The target was a DUF2807 domain-containing protein from Chitinophagaceae.

Target sequence: MRTVKGSGVLTTEVRTVSNAEKIKSMGSFDVEITPGATTSVKIEGDDNLVKHIITESRNGVLVIKMEDHINYSTNNKLVVYITTPHIEEVSLSGSGNIITKGKFTGSDKLKVALAGSGDADLEVNTPTVTASIAGSGNIKLSGETQDATVSIAGSGNFNGEDLKAENAKATIAGSGDAKLFADVKLDVRIAGSGSVFYKGNAAVSQKVAGSGEVKKM

Starting minibinder: VDEAELLEEMIEVFEEIMDDMEDLFDLFFDGDPFGDDDDDRRRRRRRRRRRRRRGGGDDVSLRDVERALDQLEERIDRLESLEARLRRRRRR

Backbone model:
Amino acid sequence: MRTVKGSGVLTTEVRTVSNAEKIKSMGSFDVEITPGATTSVKIEGDDNLVKHIITESRNGVLVIKMEDHINYSTNNKLVVYITTPHIEEVSLSGSGNIITKGKFTGSDKLKVALAGSGDADLEVNTPTVTASIAGSGNIKLSGETQDATVSIAGSGNFNGEDLKAENAKATIAGSGDAKLFADVKLDVRIAGSGSVFYKGNAAVSQKVAGSGEVKKM
Amino acid sequence: VDEAELLEEMIEVFEEIMDDMEDLFDLFFDGDPFGDDDDDRRRRRRRRRRRRRRGGGDDVSLRDVERALDQLEERIDRLESLEARLRRRRRR
């Protein structure tokens, strides 16, 4: 393992990448994704750390991670700015975050996956949306969808009260909570103490094992 | 485990957690909340569940839920341990 102390001197570095609609951030990066005509990547951080950040795009998948065998320290944020036309998958492993700056449209489906304690906050218009949390992190989705599926394992939370869905399914194992909007159908299944809060006019079907509840907001 | 293996293991544990959620809800709530039954592994799990229910009662079902939740918590603890190792690579 090589240890690198951040210089405190901030730089911005442009990365040449192929088009990507699936984005995987691994670590503690702050990621901002903006709709645009082609995929582009820009990294901001300590000048001696940015060069160790991998941005690899292959087969439509952009991976963001620190080089192997690097330990580092910094008082600054490591920020990755991404522009891309569409998103089909956004995954976060670790304690970083991913946000959208603008509303993403044009894809048939979106999968948002969070492993760890990080946060995601996305605005979308996508017919099918799946959000999955394992750990203590949080996912916020806003915009419009036809079918939303939410899975929470652990203590993390999903906030989709501003995601206008027709049909929604929510599954919670543990103590985490979900907020949803559904106008047609809502199917909720809870094992543990977590709860689901909902808006809209959906017909609700629920099964709860434990002390959790399903409640209209 | 080295860093490439750490990240790959986090992804694998995440997928195991999601599979265990699916098994939990199939076993104790009827039906698959994710709606896909084409996997041969899932067909084998359903056949095992039906055989167990033929011999079991409500007491077995409650204890089975508790065991499944405990197993899921162990995998979540594993995931959190991997995240902590990843986070220690960034010293504050």

All structures and outcomes here were computed, and none was confirmed by experiment.

## Mutant 1: L7V, M10W, R90Y

In the binder's first helix, L7 rested on target M26 and M10 grazed target G94 and A115. In its third, R90 hydrogen-bonded to target S28 and lay against Y72. The mutant ranked far lower than the start, which stayed the best design so far. The model could not place it reliably, so no single swap could be blamed.

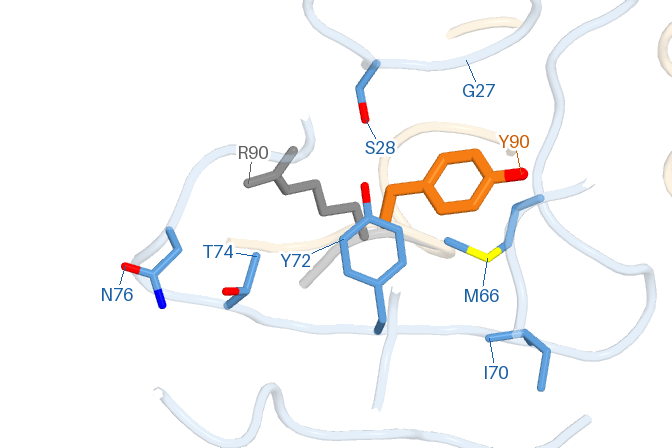
R90Y near target S28 and Y72, with the old side chain gray, the new one orange and target residues blue. Here and below, any dashes link polar atoms that lie close in one sampled model; the text counts only contacts that most of the models share.

## Mutant 2: R89W

Binder R89, late in helix 3, leaned on target N71. Tryptophan made no real difference to the ranking and was dropped. It touched the same residue, and binder E3 gained a backbone hydrogen bond to target N71 without apparent benefit.

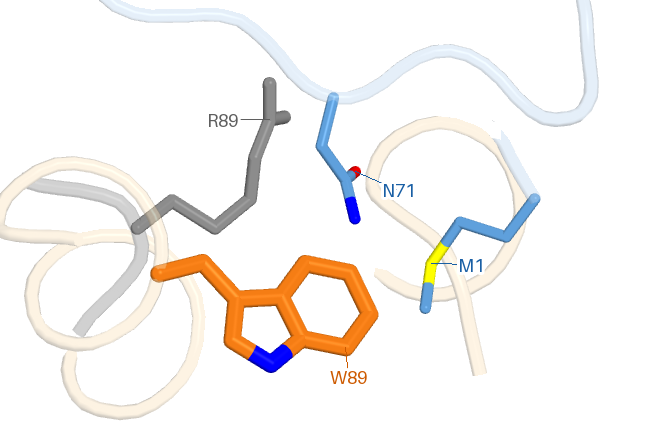
R89W beside target M1 and N71, with the old binder laid onto the new pose.

## Mutant 3: A4F, I17M, E83L

In helix 1, A4 touched target D68 and I17 touched target A134. In helix 3, E83 sat against the target's G116–S117 loop, hydrogen-bonding to the side chain and backbone of S117. These swaps were expected to hurt badly and were discarded. No dependable pose emerged. Leucine cannot make glutamate's side-chain hydrogen bonds, which may have contributed.

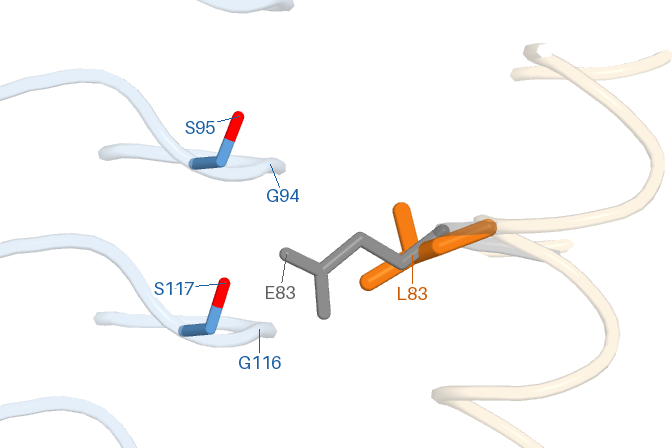
E83L near target G116 and S117, with the mutant laid onto the earlier pose.

## Mutant 4: L86P

Binder L86, in helix 3, had no lasting contact with the target. By the model, proline made the design much less likely to bind, so leucine stayed. P86 made no steady contact either, but binder R90 lost its hydrogen bond to target S28. Proline lacks the backbone NH a helix needs and probably disturbed the following turn.

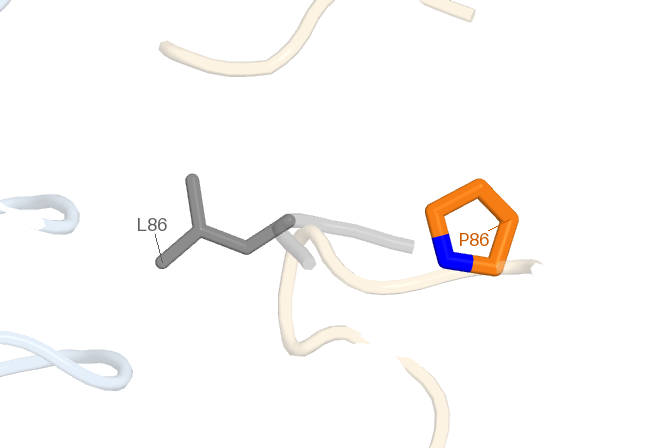
L86P, with the old binder laid onto the new pose and no target residue close enough to draw.

## Mutant 5: R89L

This swap replaced the binder arginine lying against target N71. It ranked higher and became the best design so far. L89 kept that contact, and binder E3 gained a backbone hydrogen bond to target N71. Tryptophan had also removed the charge and brought that bond, so the contacts did not explain the gain. Leucine's smaller size or stronger helix preference may have mattered.

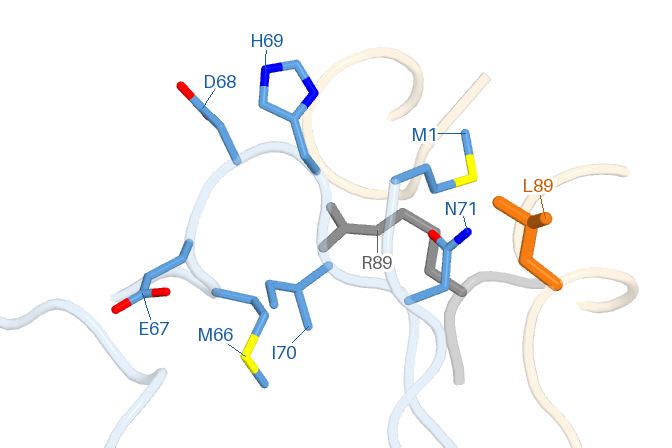
R89L beside target M1 and the stretch from M66 to N71.

## Mutant 6: E3A, E8A, I17L

Along helix 1, E3 bonded to target N71 and touched Y72, E8 lay on target M26, and I17 met target A134. The ranking fell sharply, and the swaps were rejected. A3 kept the backbone bond but lost target Y72, while A8 and L17 only brushed the surface. Looser packing plausibly outweighed new contacts, such as binder R90's hydrogen bond to target Y72.

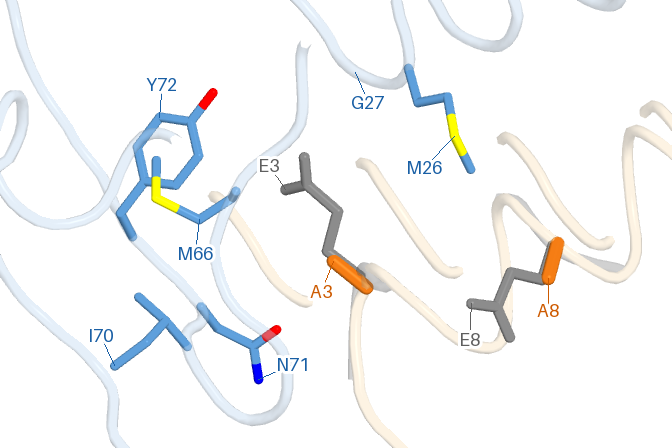
E3A and E8A near target M26, N71 and Y72.

## Mutant 7: F28W

At the end of helix 1, F28 rested on target A209. The swap was expected neither to help nor to hurt, and was not kept. The larger ring also reached target A191, suggesting that extra coverage here was worth little.

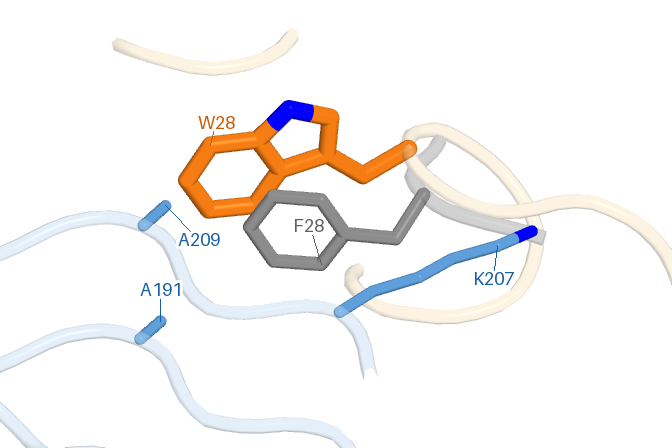
F28W with target A191, K207 and A209.

## Mutant 8: L69M

Binder L69, in helix 3, sat against target A191. Methionine ranked about level, so leucine remained. The new side chain only skimmed that alanine, hinting that close contact was not essential there.

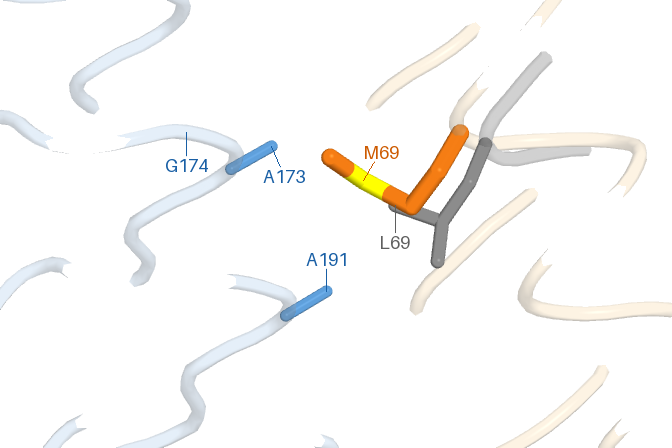
L69M near target A173, G174 and A191.

## Mutant 9: L7A

Binder L7 covered target M26, G27 and S93. Alanine was expected to hurt and was not adopted. It reached only M26, while binder D2 and E3 lost their hydrogen bonds to target H69 and N71, respectively. D2 also came near the like-charged target D68. Leucine's bulk probably helped seat the start of the helix.

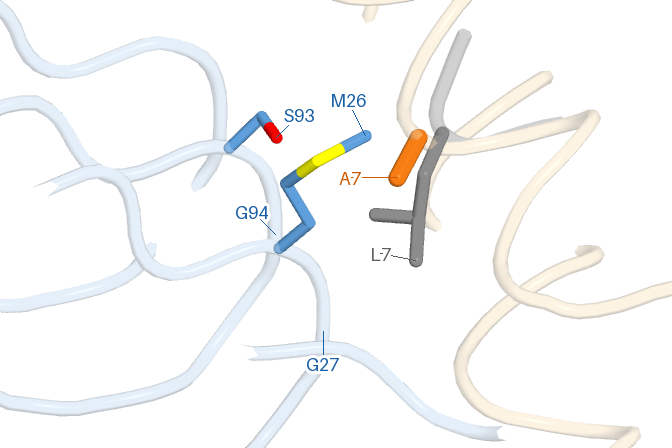
L7A against target M26, G27 and S93.

## Mutant 10: E3P, F14S, F34Y

Binder E3 contacted target N71 and Y72. F14, midway along helix 1, spread over target A113, L114, A115, S132 and A134, and loop residue F34 touched target K185 and D187. The ranking hardly moved, and the set was not carried forward.

P3 met target M1 and N71, S14 retained only target A115, and Y34 had no stable partner. The contacts did not explain why losing so much aromatic packing was tolerated, though the swaps may have offset one another.

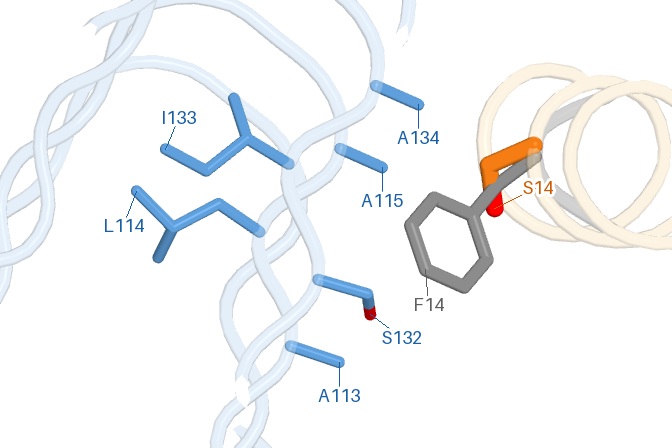
F14S over target A113 to A115 and S132 to A134.

## Mutant 11: F14P

Here F14, the binder's ring over target A115 and A134, was changed alone. The mutant was far less likely to bind, by the model, and was discarded. It had no reliable placement. Since serine had been tolerated, albeit alongside other swaps, a disrupted helix seemed a likelier cause than the missing ring.

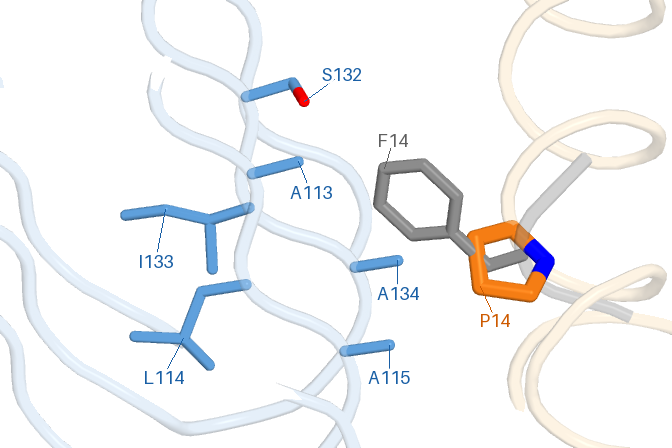
F14P by target A113, A115, S132 and A134.

## Mutant 12: E3W, D32S, F34Q

Binder E3 lay by target N71 and Y72. In the loop after helix 1, D32 formed a salt bridge with target K169, and F34 touched target K185 and D187. This combination ranked much lower and was dropped.

W3 settled against target M66, D68 and Y72 and hydrogen-bonded to D68 and I70, but S32 and Q34 both let go of the target. Releasing the loop may have cost more than tryptophan supplied.

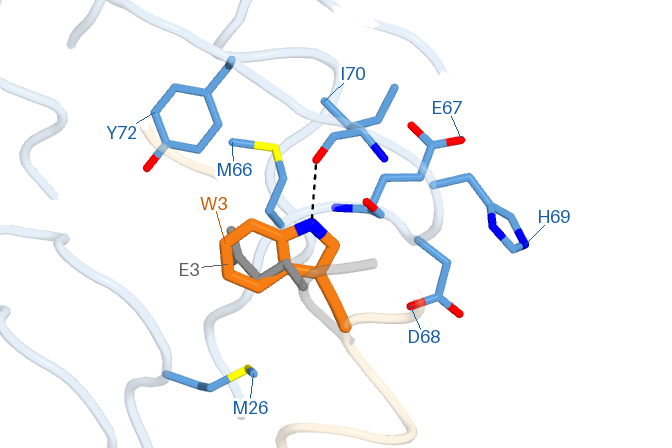
E3W among target M66, D68, I70 and Y72, with the old binder laid onto the new pose.

## Mutant 13: E3P, A4N, I11F

Early in helix 1, E3 contacted target N71 and Y72, A4 grazed target D68, and I11 rested on target K24, M26 and S93. Together the swaps were expected to help, and they joined R89L in the best design so far.

P3 touched target M1. N4 lay on target M26 and hydrogen-bonded to D68 and the backbone of M66. F11 kept isoleucine's partners and added target S91 and L92, while binder L7 gained a backbone hydrogen bond to target S93. A broad ring suits a sheet surface, asparagine suits a polar edge, and proline is usually tolerated in a helix's first turn. Any of these could have contributed.

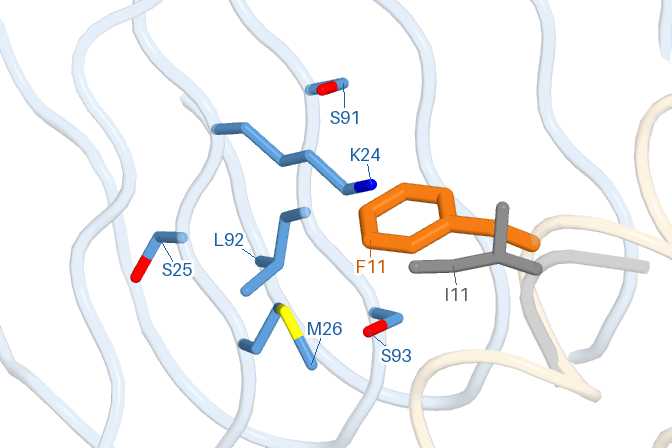
I11F against target K24, M26 and S91 to S93.

## Mutant 14: L7Y

Binder L7 now lay on target M26, G27 and S93, with its backbone bonded to S93. Tyrosine left predicted binding essentially unchanged and was not retained. It preserved those contacts and added target G94. Given the alanine result, leucine apparently already supplied enough bulk.

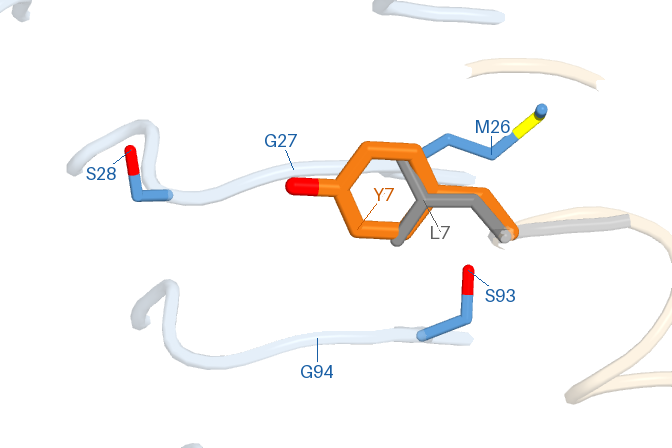
L7Y with target M26, G27, S93 and G94.

## Mutant 15: N4T, F11I, F25M

Binder N4 bonded to target M66 and D68, and F11 covered the patch around target M26 and S93. Farther along helix 1, F25 spanned target T171, I172, R189, I190 and A191. The mutant ranked lower and was set aside.

T4 lost the bond to target D68, I11 reached only target M26 and S93, and M25 kept only target T171. Binder E8's salt bridge to target K24 also went. Reduced coverage was a likely cause, though each swap's share was unclear.

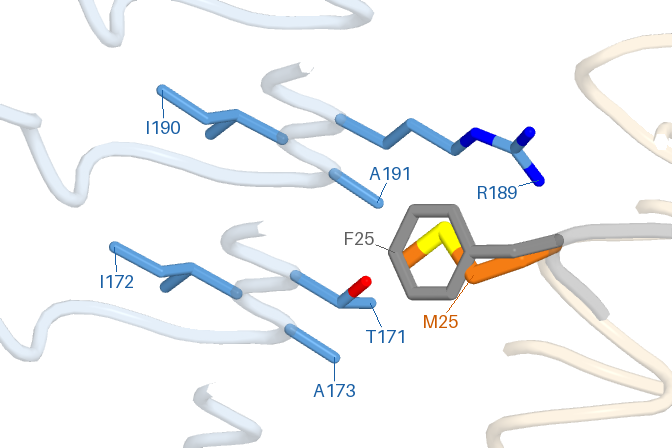
F25M over target T171 to A173 and R189 to A191.

## Mutant 16: D37E

Binder D37, in helix 2, made no persistent target contact. With glutamate the design was about as likely to bind, by the model, and aspartate stayed. E37 found no partner either, so the swap probably left the interface alone.

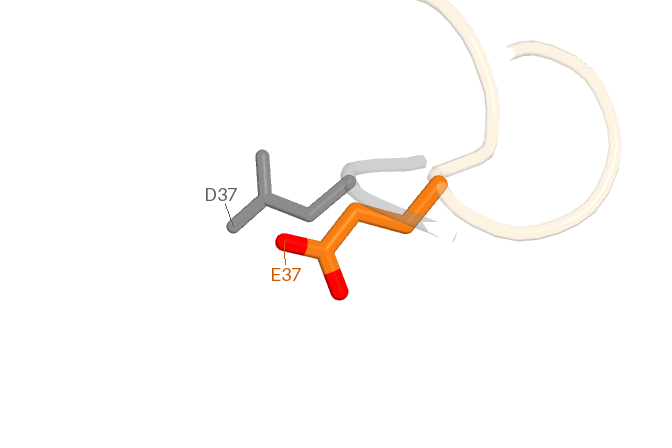
D37E, with no target residue near enough to show.

## Mutant 17: I17Y, I76V, E83Y

Binder I17 touched target A134. In helix 3, I76 rested on target A153 and G154, and E83 hydrogen-bonded to target S117. The swaps were expected to hurt severely and were rejected.

Y17 added target A153, V76 only skimmed target A134 and G135, and Y83 met target G27 instead of S117. Binder F29 and G31 also lost backbone hydrogen bonds to target R189. Losing these polar anchors plausibly mattered, but no swap was tested alone.

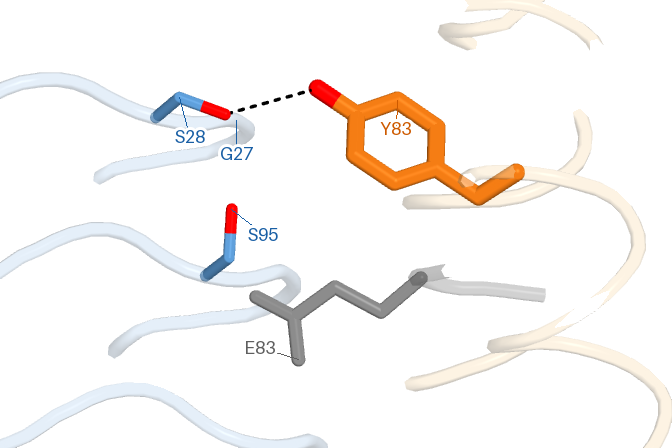
E83Y near target G27, S28 and S95, with the old binder laid onto the new pose.

## What the predictions favored

The best design overall was mutant 13, which carried E3P, A4N, I11F and R89L. It ranked far higher than the start and had a confidently predicted interface.

Final sequence: VDPNELLEEMFEVFEEIMDDMEDLFDLFFDGDPFGDDDDDRRRRRRRRRRRRRRGGGDDVSLRDVERALDQLEERIDRLESLEARLRRLRRR

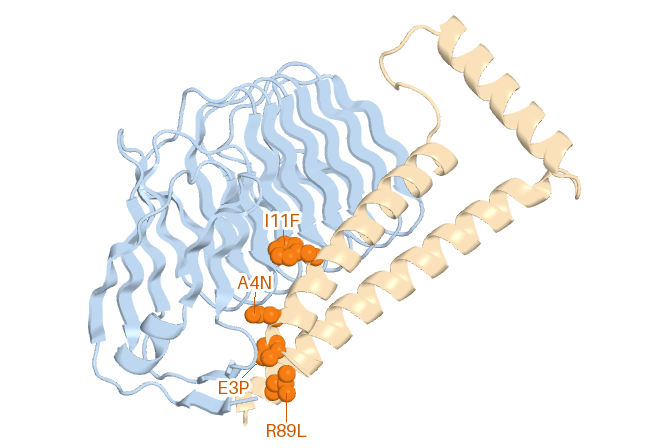
The final complex, with the target pale blue, the binder pale orange and side chains that differ from the start as orange spheres.

The predictions favored a hydrophobic helix face laid across the target's alanine- and serine-rich strands. Binder L7, F11, F14, I17, M18, M21 and F25 formed it, supported by I76 and L79 and extended by loop residues F29 and F34. Position 7 did best with leucine or tyrosine, and 89 with leucine. Phenylalanines at 11 and 25 gave broad coverage, though the evidence came from combined swaps, and the ring at 14 was dispensable in one combination.

Around that face, the favored design placed polar side chains by matching partners: binder N4 by target M66 and D68, binder E8 by target K24, and binder E83 by target S117. Larger rings at binder positions 7 and 28 brought no predicted gain. The predictions argued against proline within a helix, as at 14 or 86, and against alanine at 7. More tentatively, they disfavored combinations that replaced I17 or E83 or detached both D32 and F34 from the target.